Q: What is the target, and where is the site?

A: It is a DUF3368 domain-containing protein from Euryarchaeota, possibly just one domain of it. The site is largely helical, mixing hydrophobic and charged side chains with contributions from strands and loops.

Q: The target sequence is: MLVFDATPLIYLAKVGKLHLIGNISEKKVIPASVFEEVVVKGKEAGKTDALIIERLIEQGVFQVTEVKETDAHRELMKNKKLSKADVEVLALAKVEDGFAIVDEDYARWVAEVEDIKCGGTIYLIFSLLEKGVITKREAREIVDGIIEKGWFCSTDLYARILRRLEEKYH

The starting binder, a nanobody numbered sequentially along its chain, is: QVQLQESGGGLVQAGGSLRLSCAASGSISSIIYMGWYRQAPGKEREFVAAIDFLGFKSYADSVKGRFTISRDNAKNTVYLQMNSLKPEDTAVYYCAVYFMPRSTKKYWGQGTQVTVSS

Co-folded model of the target and the binder:
């Protein structure tokens, strides 16, 4: 199970590449709070990425799930640096022994401390590259495209992405 | 079918150093997270350090500045250099690995004992 936060969904939709996540065999889940943010509020704001995300949900690529209040959820709620959406993503991933798809550094650090598997948008892009779904050129274009659309990328992260893309893939 | 081979544990006096290693083999991908966790007797397993597939490093606050994680990508091996060891660092140290795209399973080593005498 892959549990998605808002940022990976928004930016992959903005570059027209979110459908490629359907090539990952694991169940892809969007917590109800994330759905509210990226689809419901996104449509109210007139965002075209919201329509793309909604269509992929309707097609069964992603499933929307209610997040139950568990011991993990209650413990994570004590952390005031986590958003409500971050808590739902991390709590669901913990209970289901799933993979949290998050870009925020603090949420990633919490995942490591809580023994929750995690990765971000770049991790998804490189997973598609390794599966042969996209080429190195396409991976670079997606990375550059999401940055152009407003995805935060430090110069250190960008240099590491480029260095990794120089490695051989079959 | 991932195999993890841990080494480098042992007995050391406080203020001493040890280097742990963990080699991953089998059906592995280049998109790999490798980390170290530890469990002291009567306590829950806790995070120590990790390195992601891009080489970003994370440390628990209790070890920051004393421990250094590194990786040899050609050997799929992670290292934990443990300096200025304290009795509180006494635990079984576990290597953990997970990756995509084919499996979201987390793989654990058998553990290696680190004992720091005062």
């Amino acid at each position: 199970m892959l549990v998605f936060d808002a940022t990976p969904l928004i930016y992959l939709a903005k570059v027209g590449k979110l459908h490629l996540i359907g090539n990952i065999s694991e169940k892809k889940v969007i917590p109800a709070s994330v759905f509210e943010e990226v689809v419901v509020k996104g449509k109210e704001a007139g965002k075209t990425d919201a329509l793309i995300i909604e269509r992929l949900i309707e097609q069964g690529v992603f499933q929307v799930t209610e997040v139950k209040e568990t011991d993990a959820h209650r413990e994570l709620m004590k952390n005031k640096k986590l958003s409500k959406a971050d808590v739902e993503v991390l709590a669901l991933a913990k209970v289901e022994d799933g993979f949290a798809i998050v870009d925020e550094d603090y949420a990633r650090w919490v995942a490591e401390v809580e023994d929750i598997k995690c990765g971000g948008t770049i991790y998804l892009i490189f997973s598609l590259l390794e599966k042969g779904v996209i080429t190195k050129r396409e991976a670079r274009e997606i990375v550059d495209g999401i940055i152009e659309k407003g995805w935060f990328c430090s110069t250190d992260l960008y240099a590491r992405i480029l260095r990794r893309l120089e490695e051989k893939y079959h | 079918q991932v195999q993890l081979q841990e080494s480098g544990g042992g007995l050391v006096q406080a203020g001493g150093s040890l280097r742990l290693s963990c080699a991953a083999s089998g059906s592995i991908s280049s998109i790999i997270y490798m980390g170290w966790y530890r469990q002291a007797p009567g306590k829950e397993r806790e995070f120590v350090a990790a390195i992601d597939f891009l080489g970003f490093k994370s440390y628990a606050d209790s070890v920051k500045g004393r421990f250094t994680i590194s990786r040899d990508n050609a050997k799929n091996t992670v290292y934990l250099q443990m300096n200025s060891l304290k009795p509180e660092d006494t635990a079984v140290y576990y290597c953990a690995v997970y990756f995509m795209p084919r499996s979201t399973k987390k793989y654990w080593g058998q553990g290696t004992q680190v004992t720091v005498s005062s």

How certain are the answers?

A: Structures and binding effects alike are computed, not measured, and may be mistaken. Each mutant is compared with the parent, the best design so far. Swaps are always in the binder.

Q: In CDR1, S30 hydrogen-bonds to target E130 and R164. In CDR3, T104 contacts target E26, F99 and K117. With S30T and T104I, does the binder hold on any differently?

A: Not really, by prediction, so the parent stays. T30 keeps serine's hydroxyl and partners. Both residues add packing, T30 on target Y169 and I104 on target M1 and G98, without evident benefit.

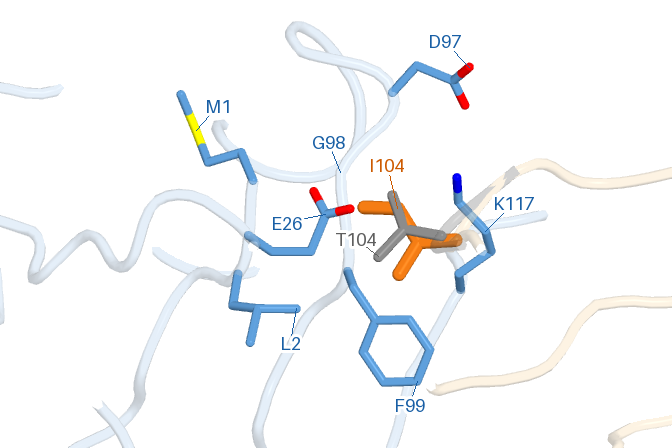
T104I near target M1, E26 and F99, with the old side chain gray, the new orange and target residues blue. In every panel, a dashed line is a polar contact in that particular model; the text follows the consensus of the predictions, so the two can differ.

Q: CDR3's Y98 rests on target F99 and K117 and hydrogen-bonds to the C118 backbone, while K106 pairs with target D115. Are Y98W and K106Y harmful or helpful?

A: Very harmful, in the model. No reliable pose emerges. Losing a hydroxyl and a salt bridge while adding bulk may be responsible.

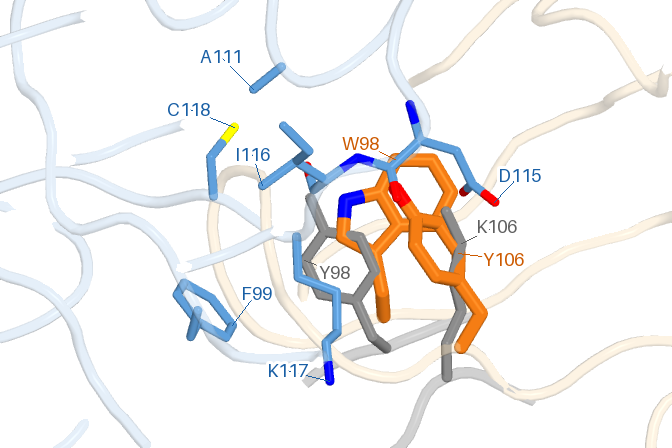
Y98W and K106Y, overlaid on the parent's pose, near target F99, D115 and C118.

Q: CDR1's I31 and CDR2's F53 both lie against target Y123 and F126. Which way does binding move with I31R and F53L?

A: Sharply downward, with no dependable predicted complex. This aromatic patch probably suits neither an added charge nor a smaller side chain, though their effects cannot be separated.

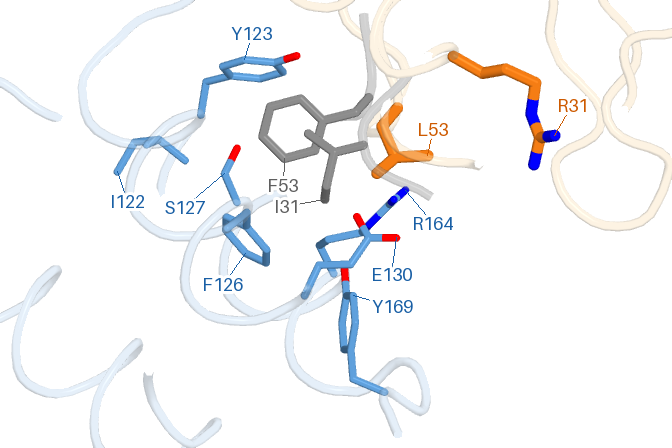
I31R and F53L, overlaid on the parent's pose, near target Y123 and F126.

Q: Y98 bonds to the target's C118 backbone, and CDR3's K105 grazes target K117. Do Y98F and K105R change the hold?

A: Yes, it is predicted to loosen. F98 keeps the packing but loses the hydrogen bond, while R105 remains peripheral. The missing hydroxyl is the likelier cause.

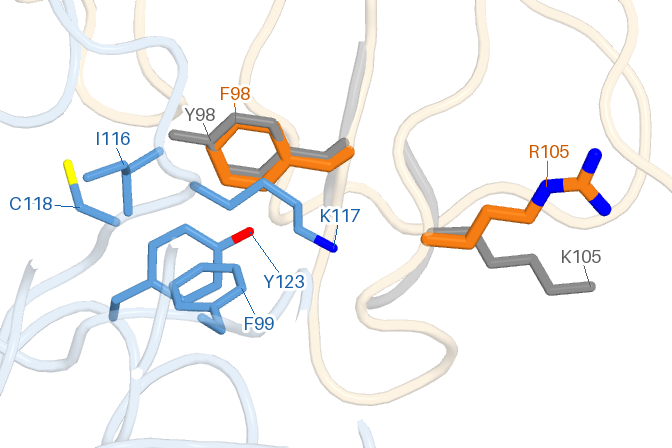
Y98F and K105R near target F99, K117 and C118.

Q: CDR1's S29 hydrogen-bonds to target E130, and F53 nestles among target I122, Y123, F126 and R164. Do S29G and F53V harm or help?

A: They are expected to harm. The binder adopts a different pose, with V53 against target T155. Valine may be too small to anchor the original one, though the serine bond is gone too.

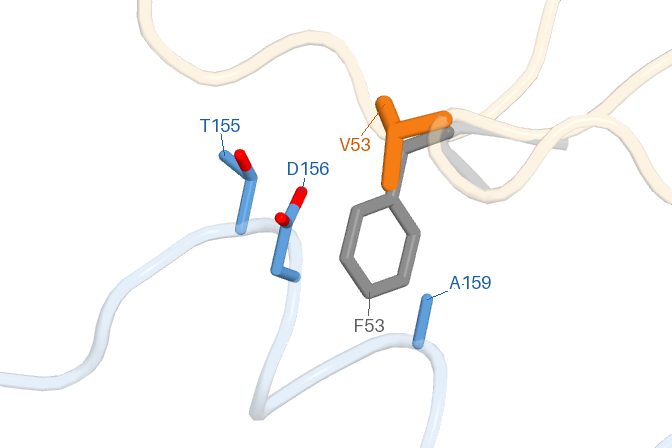
F53V near target T155, with the old binder overlaid on the new pose.

Q: In CDR3, the binder's F99 brushes target Y123, and P101 leans on target K131. What direction does binding take with F99W and P101Y?

A: Steeply downward in the prediction, with no convincing pose. Larger rings and the loss of proline's rigidity might reshape the loop.

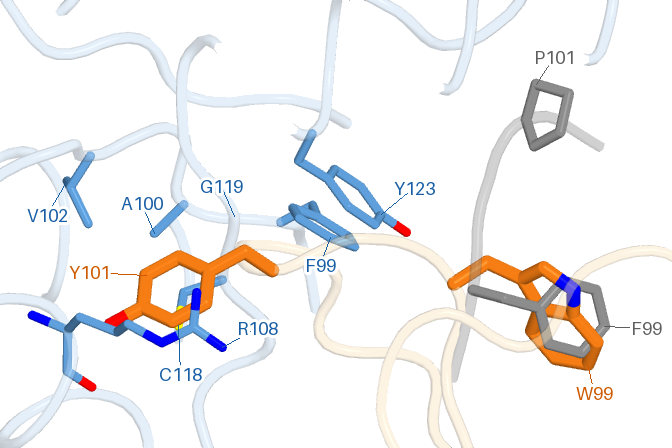
F99W and P101Y, overlaid on the parent's pose, near target F99 and Y123.

Q: CDR2's L54 fits against target R160, I161 and R164, and P101 against target K131. With L54F and P101A, is the grip different?

A: Yes, it is predicted to be far weaker, and the placement is uncertain. Phenylalanine may crowd the helix, or alanine may slacken CDR3.

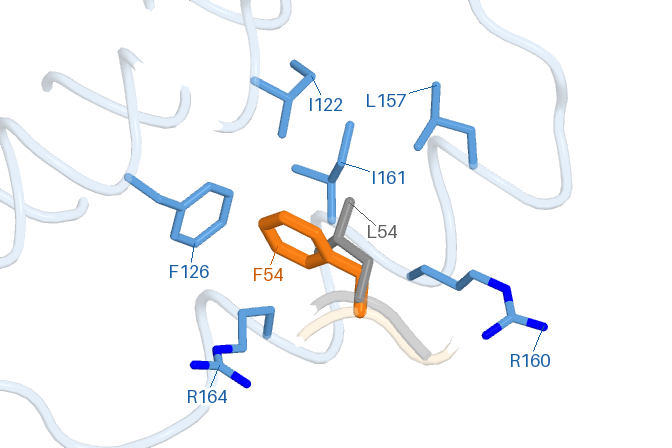
L54F, overlaid on the parent's pose, near target R160, I161 and R164.

Q: F53 sits on the target's aromatic patch, and K106 pairs with target D115. Are F53T and K106H harmful or helpful?

A: Strongly harmful, as modelled, leaving no trustworthy pose. Threonine cannot cover what a ring does, and mostly neutral histidine is a poor partner for aspartate. Either could matter.

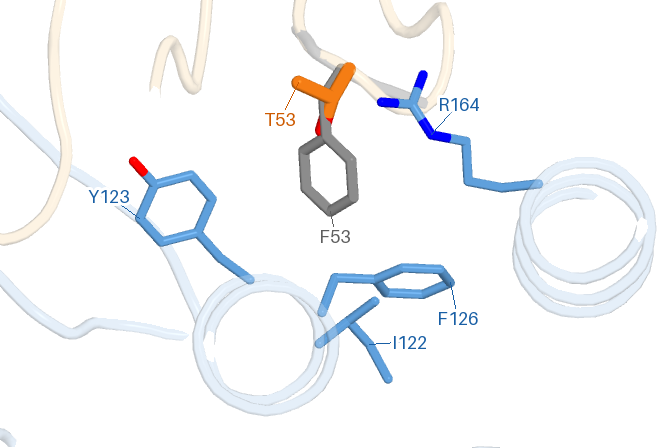
F53T, overlaid on the parent's pose, near target I122, Y123 and F126.

Q: CDR1's Y33 and CDR2's S58 both hydrogen-bond to target E112. Where does binding go with Y33T and S58Y?

A: Strongly upward, by prediction, and this mutant becomes the parent. Y58 spreads over target R108, W109 and E112. T33 makes little contact, but the binder's A50 and Y98 now reach E112. The new ring plausibly covers more of the helix while the smaller residue makes room, though neither swap appears alone.

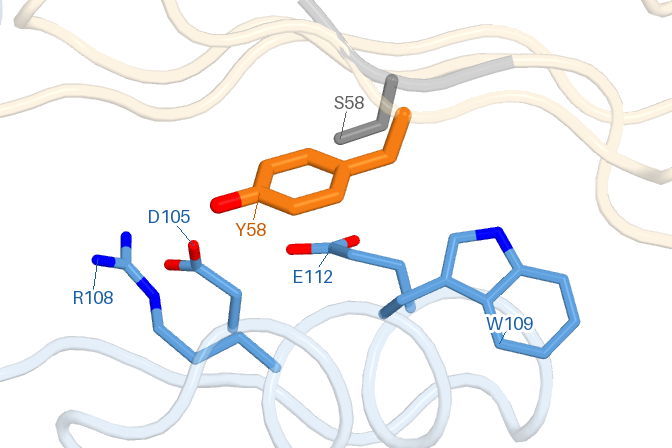
S58Y near target R108, W109 and E112.

Q: T33 skims target E112 and Y123, and the binder's F99 skims target F99 and Y123. Do T33I and F99I alter the hold?

A: Yes, the modelled hold is much weaker. Both remain marginal contacts, yet the binder's Y98 and M100 lose some packing. These positions may support their neighbors, but the contacts hardly explain so large a drop.

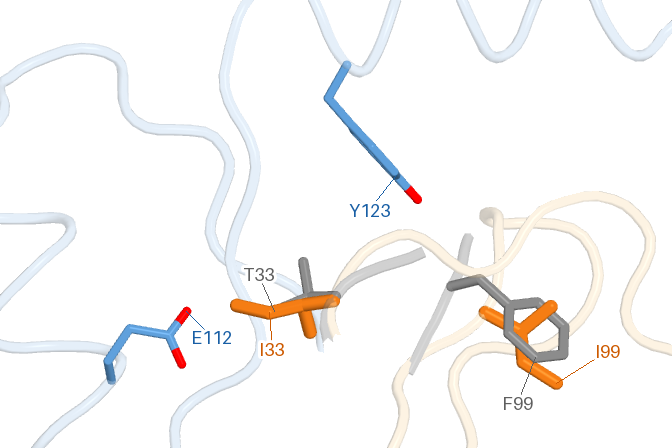
T33I and F99I near target E112 and Y123.

Q: CDR2's F56 lies on target L157 and R160, while CDR3's R102 has no stable partner. Do F56I and R102D harm or help?

A: They help, in the model, and both carry forward into the new parent. D102 forms a salt bridge with target K131 and a hydrogen bond with S25, and T33 now bonds to target Y123. Since I56 only grazes target R160, the charge reversal beside a lysine seems the likelier contributor.

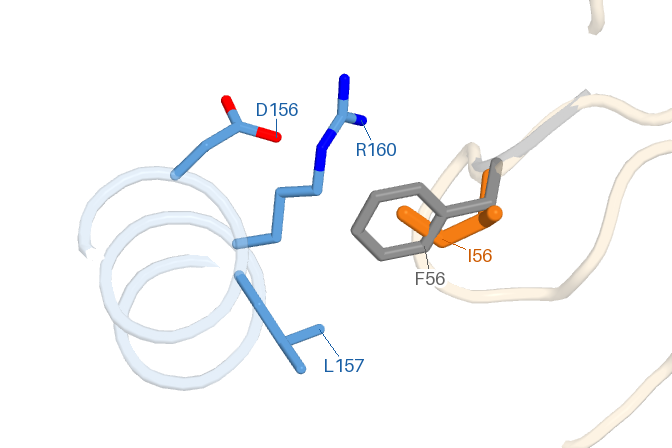
F56I near target L157 and R160.

Q: Y58 covers target R108, W109 and E112, and Y98 bridges target E112 and C118. Which direction for Y58H and Y98S?

A: Downward, by prediction. H58 bonds to target D105 instead of R108 and leaves E112, while S98 retains only K117. Both are probably too short to replace tyrosine.

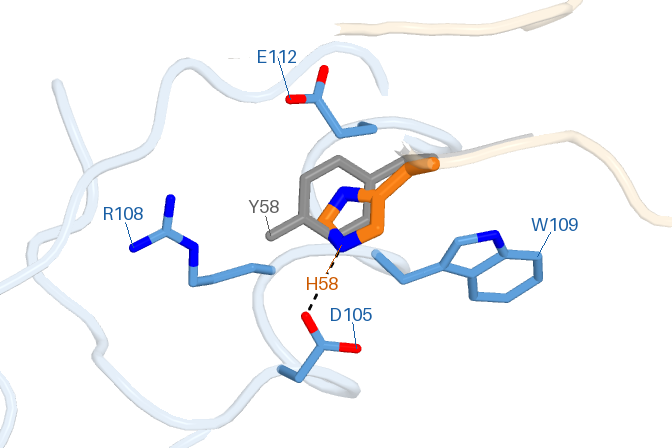
Y58H near target D105, R108 and W109.

Q: CDR2's D52 forms a salt bridge with target R108, which Y58 also hydrogen-bonds to. With D52L and Y58R, does the binder hold differently?

A: Yes, it is expected to hold far less well, and no pose is credible. Removing an acid and adding a positive charge beside R108 probably makes the region repulsive.

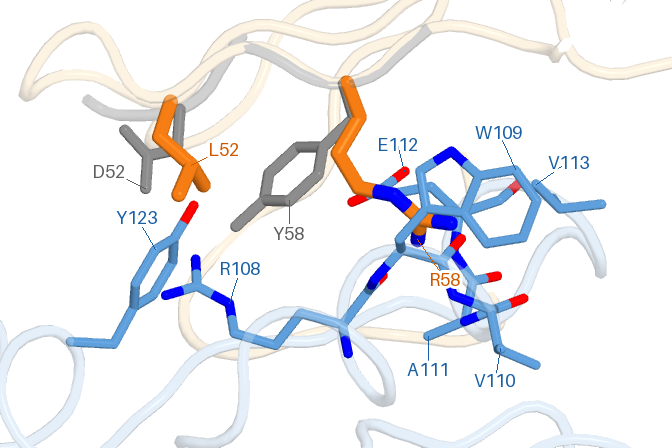
D52L and Y58R, overlaid on the parent's pose, near target R108, W109 and E112.

Q: S30 bonds to target E130 and R164, and CDR3's M100 tucks against target F99, I101, Y123 and L124. Are S30T and M100I harmful or helpful?

A: Roughly neutral, as computed, so the parent stays. T30 preserves the bonds. I100 trades target I101 and L124 for L2, apparently an even hydrophobic exchange.

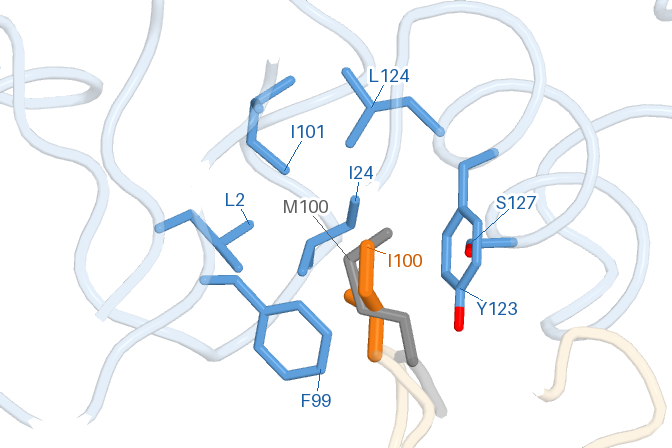
M100I near target L2, F99 and Y123.

Q: S29 hydrogen-bonds to target E130, and M100 occupies that hydrophobic patch. Which way does binding shift with S29F and M100I?

A: Downward, in the prediction. F29 touches E130 without bonding, and I100 moves toward target S127 and E130. Because M100I is tolerated alongside S30T, suspicion falls on S29F or the combination.

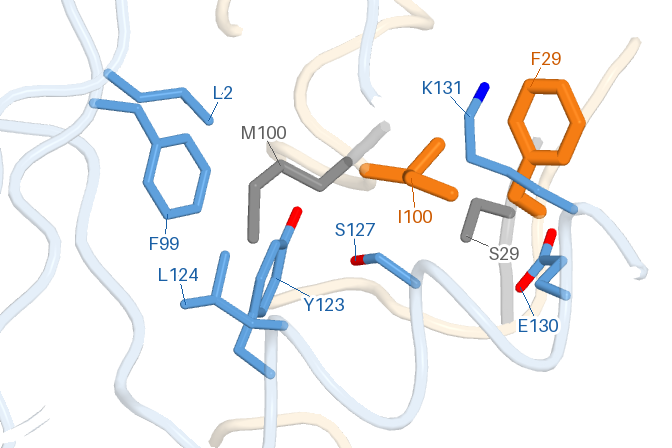
S29F and M100I near target Y123, S127 and E130.

Q: CDR2's G55 brushes target R160, and Y98 contacts target F99, E112, K117 and C118. Do G55W and Y98K change the grip?

A: Yes, the predicted loss is large. W55 lies on target R160, R163 and R164, and K98 pairs with E112. These additions apparently cannot offset losing the tyrosine's contacts with F99 and C118, and L54's packing on R160.

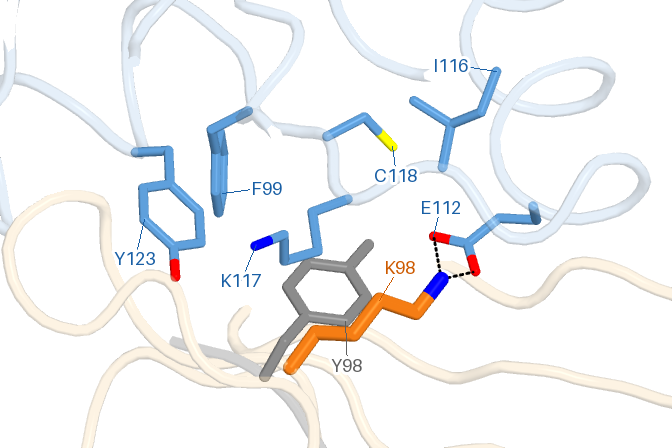
Y98K near target F99, E112 and K117.

Q: L54 sits against target I122, R160, I161 and R164. T104 touches target E26 and bonds to K117 through its backbone. Do L54Q and T104Y harm or help?

A: They do considerable predicted harm, with no well-defined complex. Glutamine brings polarity to a hydrophobic contact, and tyrosine may be too bulky at 104.

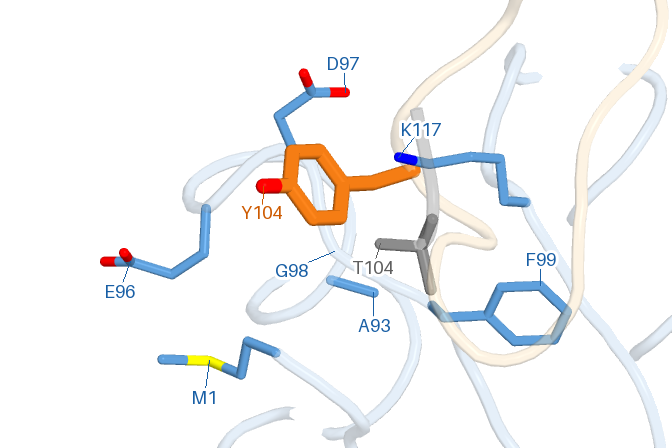
T104Y, overlaid on the parent's pose, near target M1, F99 and K117.

Q: Y98 hydrogen-bonds to target E112 and C118, and D102 engages target S25 and K131. What is the direction for Y98L and D102S?

A: Far downward, as modelled. L98 still rests on target F99 and K117, but S102 scarcely reaches K131. The lost hydrogen bonds and salt bridge probably both contribute.

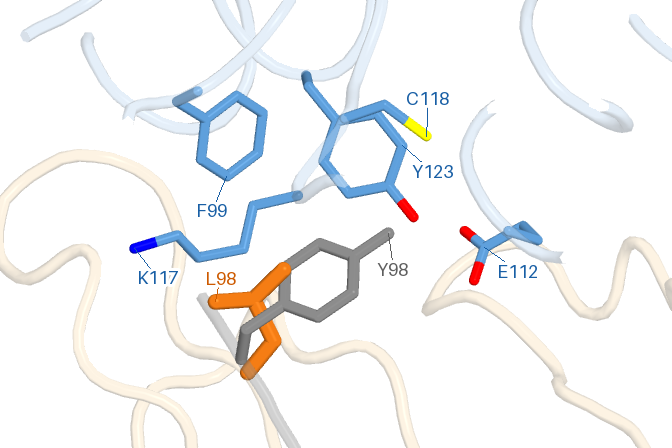
Y98L near target F99, E112 and C118.

Q: Which design is best overall?

A: The one carrying Y33T, S58Y, F56I and R102D. It is predicted to bind far better than the start, with a confidently modelled interface.

Its sequence is: QVQLQESGGGLVQAGGSLRLSCAASGSISSIITMGWYRQAPGKEREFVAAIDFLGIKYYADSVKGRFTISRDNAKNTVYLQMNSLKPEDTAVYYCAVYFMPDSTKKYWGQGTQVTVSS

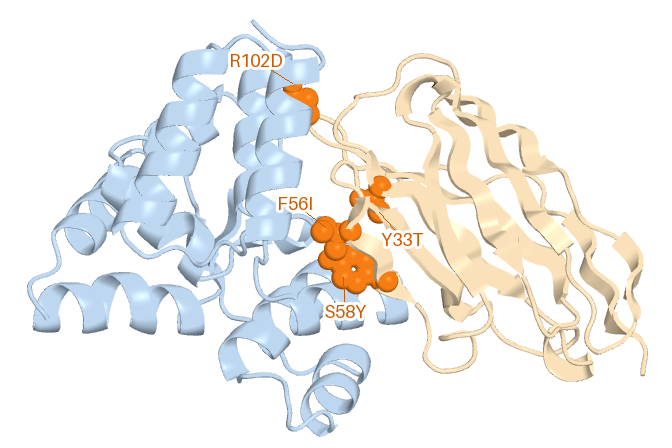
The final complex, with the target pale blue, the binder pale orange and side chains changed from the start as orange spheres.

Q: What does this target want from a binder?

A: The predictions favor a hydrophobic center: I31 and aromatic F53 on target Y123 and F126, L54 against target I122 and I161, and methionine, or sometimes isoleucine, at 100. They favor tyrosine at 58, over target R108 and W109, paired with threonine at 33, and tyrosine at 98, whose ring packs while its hydroxyl bonds. Around these, they favor small hydroxyl residues at 29 and 30 facing target E130, and complementary charges: D52 for target R108, D102 for K131 and K106 for D115.

Since swaps come in pairs, individual effects remain inferences. Still, the predictions argue against shrinking F53, replacing Y98, L54 or P101, or breaking those salt bridges. Extra contacts alone do not ensure better predicted binding.